Nanobody mutations at a Haloterrigena gelatinilytica output domain

The binder, a nanobody, covered an exposed β-strand of the target and the largely hydrophobic helix and loop surface beside it. The target was a halobacterial output domain-containing protein from Haloterrigena gelatinilytica, possibly just one domain of it. All structures were modeled, and every binding outcome is a prediction drawn from those models, not a measurement.

Target sequence: MDTPINADDSPAAVTMSTTVEWETGSEKTPMYAVVSAVAEAEGIDPVNLPPLYNVVDPEALNALFTSDSGGVSSVEFEYAGYSVVVRGEGTVEVRPANV

Starting nanobody: QVQLVESGGGLVQPGGRLRLSCAASGFGFGILKVQWYRQSPGTERELVAAIRIYDDRTDYGDSVKGRFTISRDNAKTTVYLEMNSLKPEDTATYYCSADHRSFRYWGRGTQVTVSS

The predicted pose of the binder on its target:
């Protein structure tokens, strides 16, 4: 009988997410934050991730939240096995997809 | 530059009506679906209504069927949510969302408060 004791802490009850901040006008762009958050969640060097260009145009992502863009608060997509949320208030949150 | 701008929220009495608008621009062609979600403090966002742009098929959450209607204009630039027979439990922030390619974009939300 090998029932895990922590089965009651299944992903449905606990959100496993990684959050990275980004900042307008800094080197911490939305694209930088996406790559950083996924690398942190995977526990690997960012150079070992699939290219973000395969999923999203990084320049378009970085431009979404300019000060004269008044109508989009966040965008969601999948990247490298993660569900990624980029928020206009300066955060990126990632969670494992399908968990 | 893509935009999703919600409007039409406000304070209304039970049994009242509101019309929310979501103005979508900057996407060009290829919006697949536009949706309304809502969220009260301490809850998860829940689907209220959706419209598939290609064929105008609609879906509704169970709690709003028969009371709410989603529609769009002919230019596909504005999506509406007609809300009738409003109840206190409809109080929430209502968010417009658009699926374009493999991305889901979110607006900033508009507050609907149903209270006497």
């Amino acid at each position: 009988m090998d029932t895990p004791i922590n089965a009651d802490d299944s992903p449905a009850a606990v959100t496993m997410s990684t959050t990275v901040e980004w900042e307008t006008g800094s080197e911490k762009t939305p694209m930088y934050a996406v790559v950083s958050a996924v690398a942190e969640a995977e526990g690997i060097d960012p150079v070992n991730l699939p290219p973000l260009y395969n999923v999203v145009d990084p320049e378009a992502l970085n431009a979404l939240f300019t000060s004269d863009s008044g109508g989009v608060s966040s965008v969601e997509f999948e990247y490298a096995g993660y569900s990624v949320v980029v928020r206009g208030e300066g955060t990126v949150e990632v969670r494992p997809a399908n968990v | 530059q893509v935009q999703l701008v919600e409007s039409g929220g406000g304070l209304v009495q039970p049994g009242g009506r509101l019309r929310l608008s979501c103005a979508a621009s900057g996407f060009g062609f290829g919006i697949l679906k536009v949706q309304w979600y809502r969220q009260s403090p301490g809850t998860e966002r829940e689907l209220v209504a959706a419209i598939r742009i290609y064929d105008d098929r609609t879906d509704y959450g169970d709690s709003v069927k028969g009371r709410f209607t989603i529609s769009r204009d002919n230019a596909k630039t504005t999506v509406y949510l007609e809300m009738n027979s409003l109840k206190p439990e409809d109080t929430a922030t209502y968010y417009c969302s658009a699926d374009h390619r493999s991305f889901r974009y979110w607006g900033r939300g508009t507050q609907v408060t149903v209270s006497s």

Numbering runs sequentially along each chain, without an antibody scheme. At the start, CDR3 residue R104 and framework residues W106 and G107 hydrogen-bonded along the target strand at S73, S74 and E76. The binder's F103 and Y105 lay against neighboring hydrophobic side chains. Each variant was made from the running best and compared with it.

Variant 1. Y105Q, in CDR3, was predicted to weaken binding greatly. The tyrosine had rested on target L64 and V75, whereas the glutamine variant could not be placed reliably on the target. A flexible, polar amide was probably a poor substitute for a ring on this greasy patch. The starting design stayed the running best.

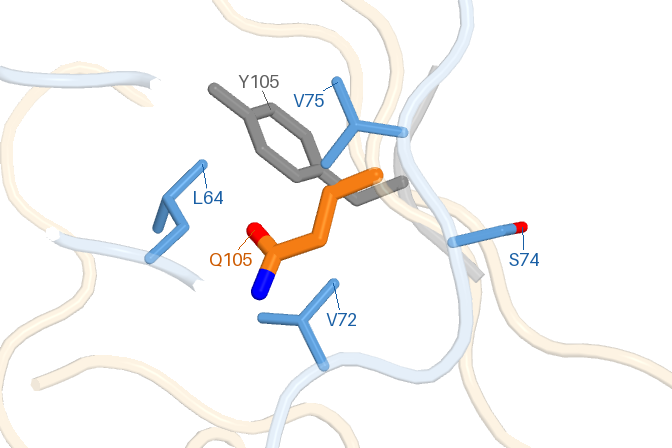
Y105Q beside target L64, V72, S74 and V75, with the old side chain in gray, the new one in orange and target residues in blue. Throughout, dashed lines are the polar contacts of just the one model drawn; a bond that most other predictions lack is treated as absent in the text.

Variant 2. L32S, in CDR1, was predicted to be tolerated, leaving binding about the same. Neither leucine nor serine made lasting contact with the target, which may be why the change in size and polarity mattered so little. It was not kept.

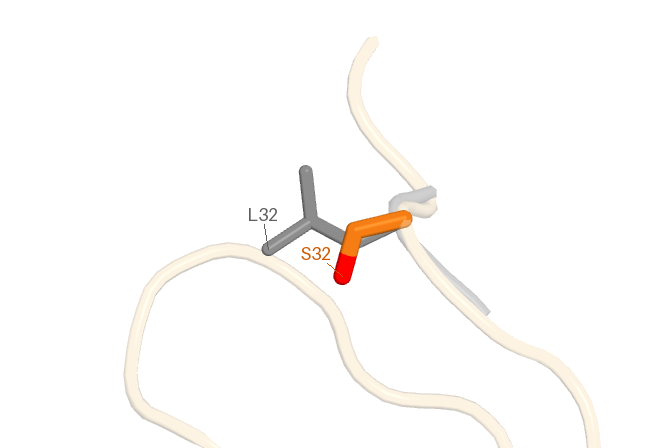
L32S, with no target residue near enough to be drawn.

Variant 3. With F103I, in CDR3, computed binding went up. Phenylalanine had spread over target V55, V56, V75 and F77, while isoleucine rested on V56 alone, so broader contact cannot explain the gain. A compact, β-branched side chain may have fitted more easily beside the target strand. This variant became the running best.

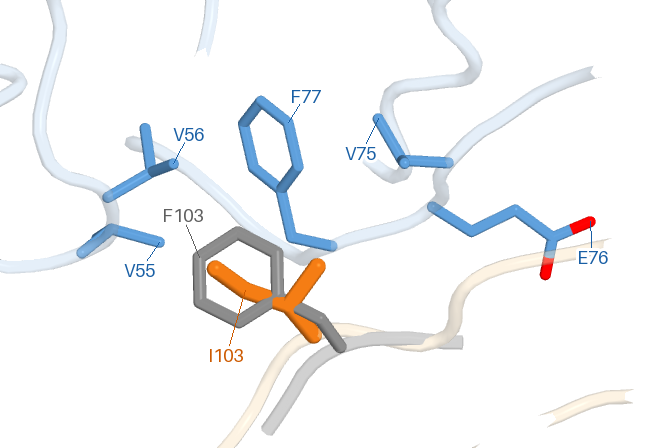
F103I among target V55, V56, V75, E76 and F77.

Variant 4. Together, I103P, R104K and Y105N were expected to hurt badly. The running best had used these residues to reach target V56, E76, L64 and V75, but the variant had no dependable binding position. Proline restricts the backbone and asparagine offers little hydrophobic surface; either could have contributed, though no single mutation could be blamed. All three were dropped.

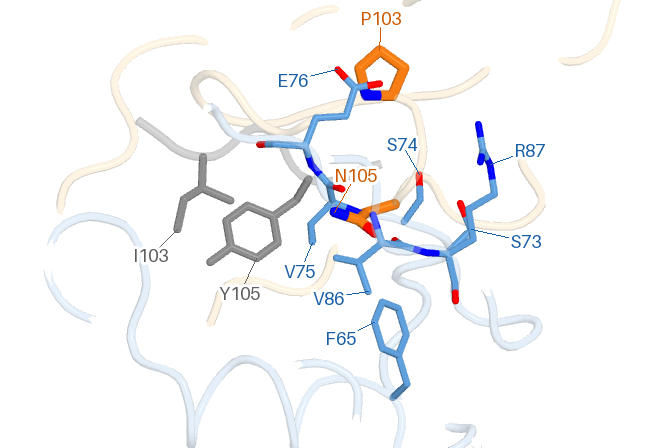
Y105N and I103P laid onto the earlier design's pose, with target F65, S73 to E76, V86 and R87.

Variant 5. R104H sent computed binding sharply down. The backbone hydrogen bond to target E76 survived, and histidine also leaned against that residue. Arginine's long, positive side chain may have suited the acidic neighbor better than a mostly neutral ring, although no steady salt bridge was seen. R104 stayed.

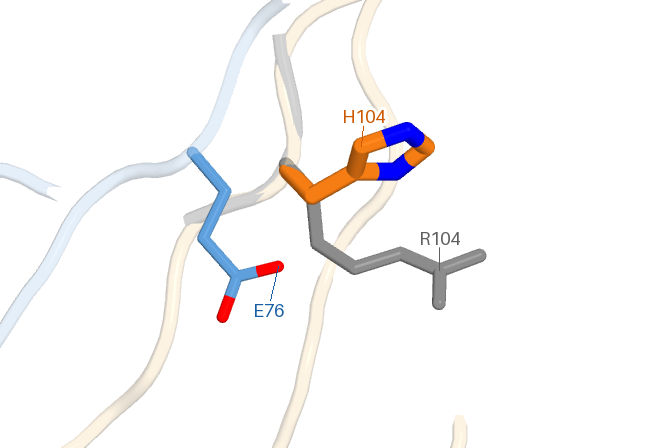
R104H next to target E76.

Variant 6. The combination of F29N in CDR1 with S102G and Y105F in CDR3 was predicted to be advantageous. Position 29 had no lasting target contact before or after. S102 had grazed target V55, E76 and F77, and glycine brushed only the last two. F105 kept tyrosine's contacts with target L64 and V75 and added V72. Losing the hydroxyl plausibly let the ring settle into this nonpolar patch, but the credit could not be divided among the mutations. All three were carried into the new running best.

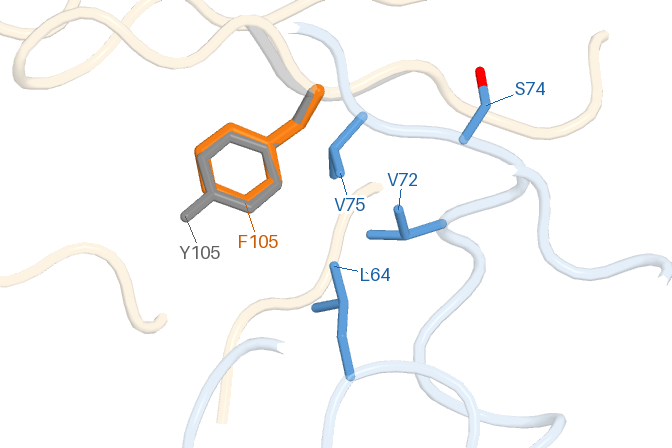
Y105F with target L64, V72, S74 and V75.

Variant 7. R104Y was predicted to be highly damaging. Tyrosine retained the backbone bond to target E76, and elsewhere the binder's V2 met target L64 and its I103 met target F77. These contacts did not account for the decline. As with histidine, a ring had replaced a flexible, charged side chain, and the mutation was discarded.

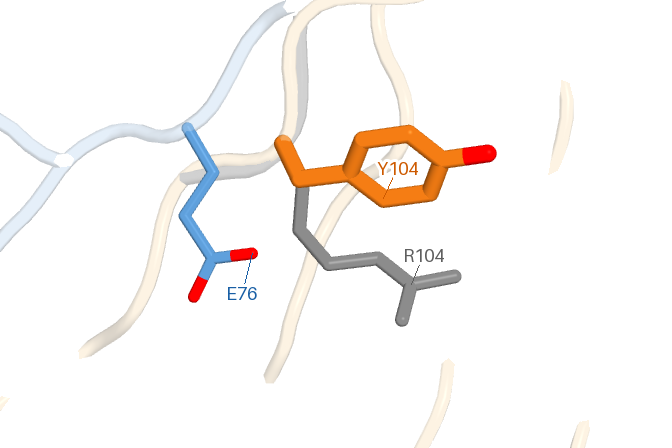
R104Y alongside target E76.

Variant 8. Computed binding went down with I103P. Proline touched target F77 instead of V56, while the binder's V2 reached target L64. Losing the V56 contact, or stiffening the backbone just before the strand pairing, may have been the cost. Isoleucine was retained.

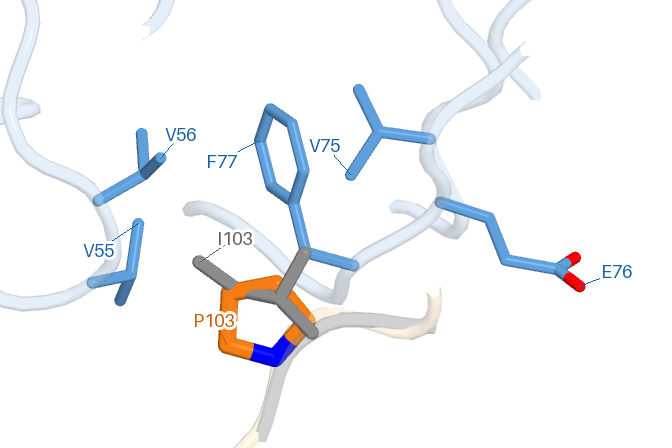
I103P with target V55, V56, V75, E76 and F77.

Variant 9. I103L, R104F and F105I were jointly predicted to weaken binding severely. L103 extended from target V56 to V75 and F77, and F104 lay against target E76 while keeping the backbone bond. I105 held target V72 and V75 but lost L64, which the binder's V2 now touched. The loss of arginine and of the ring at 105 were both plausible causes, but this variant could not separate them. None of the mutations was kept.

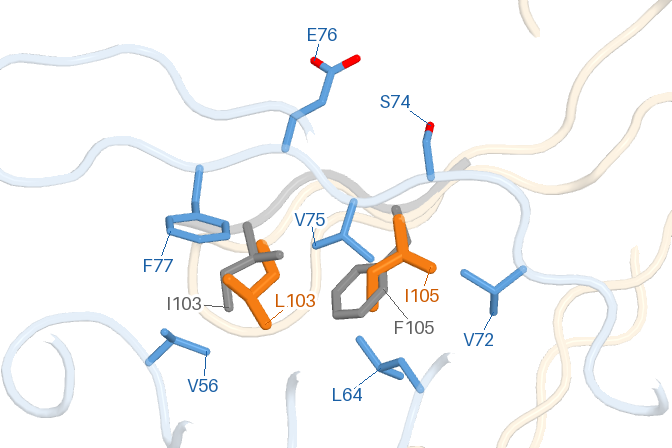
I103L and F105I against target V56, L64, V72 and S74 to F77.

Variant 10. I103Y, R104Y and F105W were expected to hurt greatly. In place of the earlier contacts with target V56, E76 and the L64 patch, the model offered no trustworthy arrangement. Three large rings in a row may have crowded the site, but R104Y had already been very costly alone, so little could be concluded about the other two. The running best was unchanged.

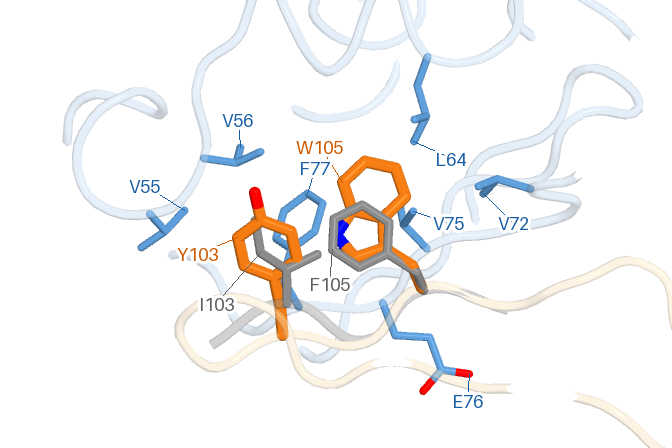
I103Y and F105W laid onto the earlier design's pose, with target V55, V56, L64, V72 and V75 to F77.

Variant 11. F105A brought a steep fall in computed binding. Phenylalanine had covered target L64, V72 and V75, whereas alanine only skimmed V72, S74 and V75. New contacts from the binder's V2 to target L64 and from its I103 to target V75 did not compensate. A methyl group was apparently too small for this patch, and F105 stayed.

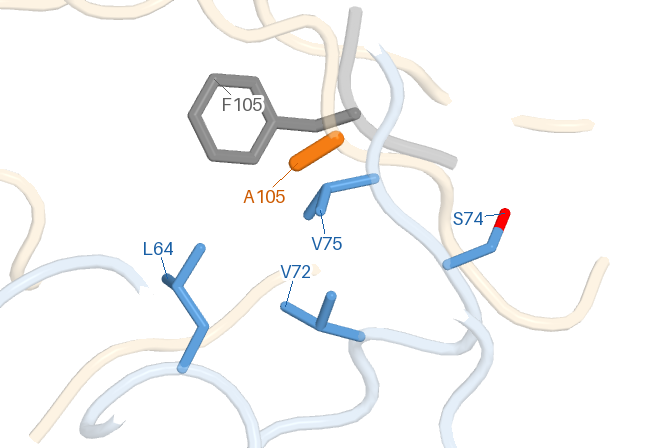
F105A near target L64, V72, S74 and V75.

Variant 12. I103F, which restored the original residue, was predicted to be strongly damaging. The ring reached target V75 and F77 as well as V56, and the framework contacts rearranged. The binder's L4 switched its backbone hydrogen bond from target G70 to G71, its Q3 came to rest on G71, and its R108 lost a backbone bond to that glycine. The bulkier side chain may have nudged the nanobody out of position. The result agreed with variant 3, and I103 was kept.

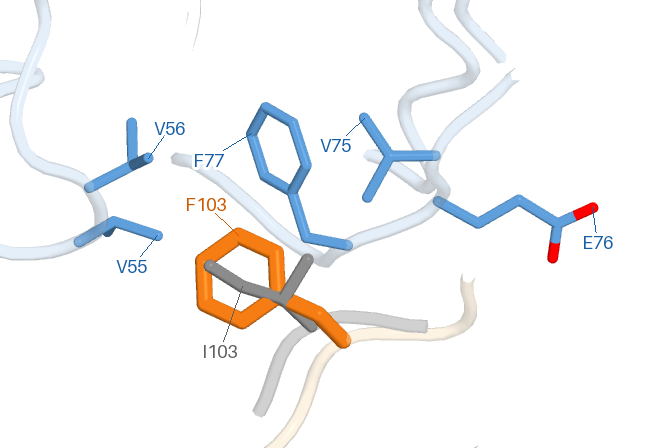
I103F amid target V55, V56, V75, E76 and F77.

Variant 13. R104K was predicted to weaken binding. Lysine preserved both the positive charge and the backbone bond to target E76, and the binder's V2 gained contact with target L64. Charge alone therefore seemed insufficient. Arginine's longer reach or flat guanidinium group might have mattered, but the contacts did not show how. Lysine was not adopted.

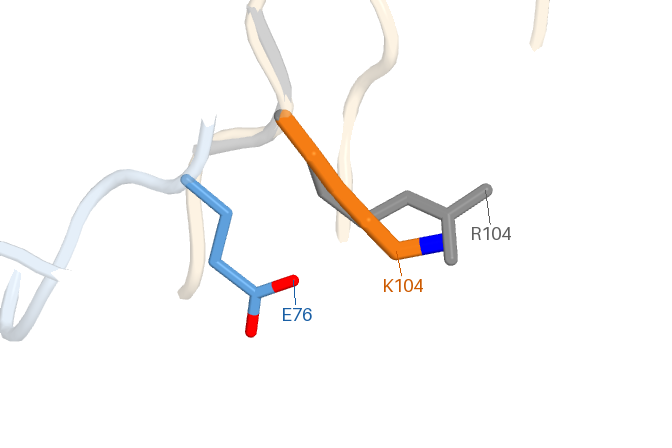
R104K beside target E76.

Variant 14. For R104I, computed binding dropped. The backbone bond to target E76 persisted, and the binder's V2 again touched target L64. Isoleucine generally favors β-strands, but that apparently did not make up for removing arginine next to an acidic residue. The running best stood.

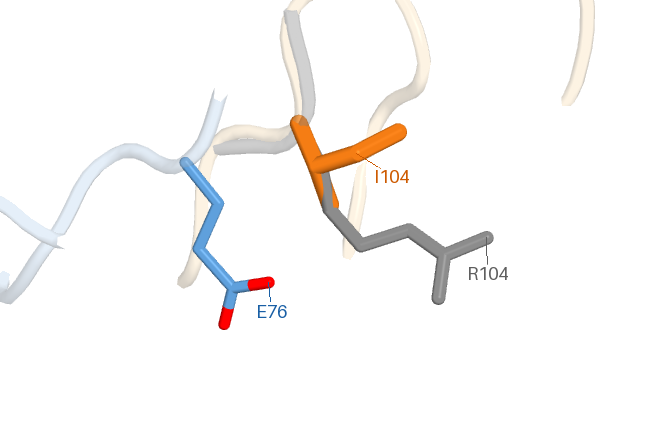
R104I with target E76.

Variant 15. G102S, I103T and R104E in combination were expected to hurt substantially. These positions had brushed target E76 and F77, rested on V56 and paired with E76, respectively; now no credible bound position emerged. Glutamate could have repelled target E76, and threonine put a hydroxyl by a hydrophobic surface, though neither was tested alone. The set was discarded.

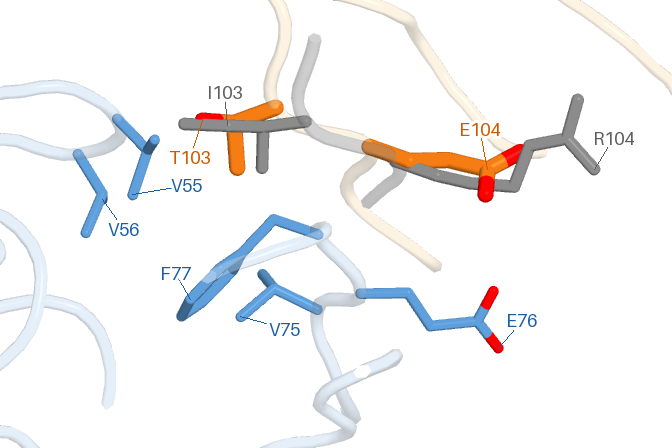
I103T and R104E laid onto the earlier design's pose, with target V55, V56, V75, E76 and F77.

Variant 16. R104V was predicted to be damaging. Like every other single replacement here, valine kept the backbone bond to target E76, suggesting that the loss came from the side chain in a way the contacts did not reveal. Arginine remained.

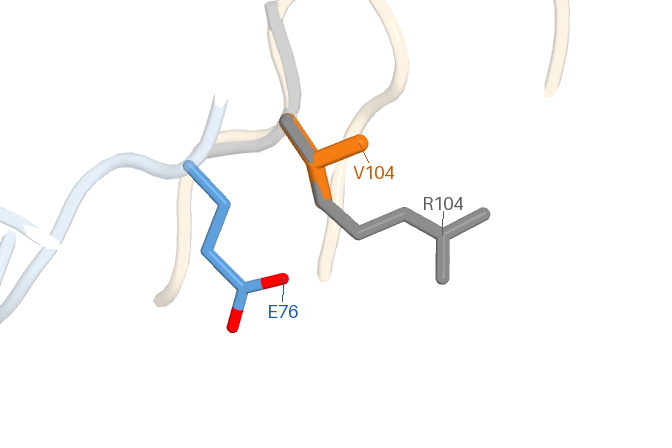
R104V next to target E76.

The best design overall was variant 6, carrying F29N, S102G, F103I and Y105F. It was predicted to bind far better than the starting nanobody, and its modeled interface was confident.

Final nanobody: QVQLVESGGGLVQPGGRLRLSCAASGFGNGILKVQWYRQSPGTERELVAAIRIYDDRTDYGDSVKGRFTISRDNAKTTVYLEMNSLKPEDTATYYCSADHRGIRFWGRGTQVTVSS

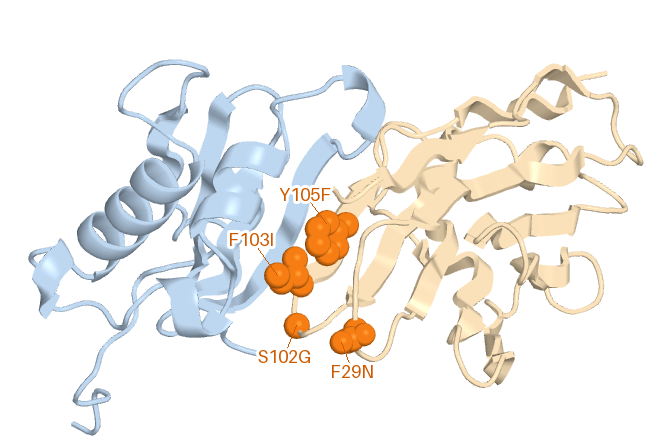
The final complex, with the target in pale blue, the binder in pale orange and side chains that differ from the start as orange spheres.

Against this target, the predictions favored a binder that paired with the exposed strand and placed well-sized hydrophobic side chains beside it. The binder's R104, W106 and G107 supplied hydrogen bonds to target S73, S74 and E76. Its Q1, Q3, L4 and R108 added contacts at target L64, D68, G70 and G71, although no framework position was tested by mutation.

The preferred side chains were a compact, branched isoleucine at binder position 103 on target V56, arginine at 104 by target E76, and an aromatic ring at 105 over target L64, V72 and V75. Phenylalanine filled that last role in the best design, but its advantage over tyrosine was never isolated. The predictions argued against phenylalanine or proline at 103, small or polar nonaromatic residues at 105, and every replacement tried at 104, with rings costing most among the single mutations there. Extra contacts alone were a poor guide, since several variants gained them while computed binding fell.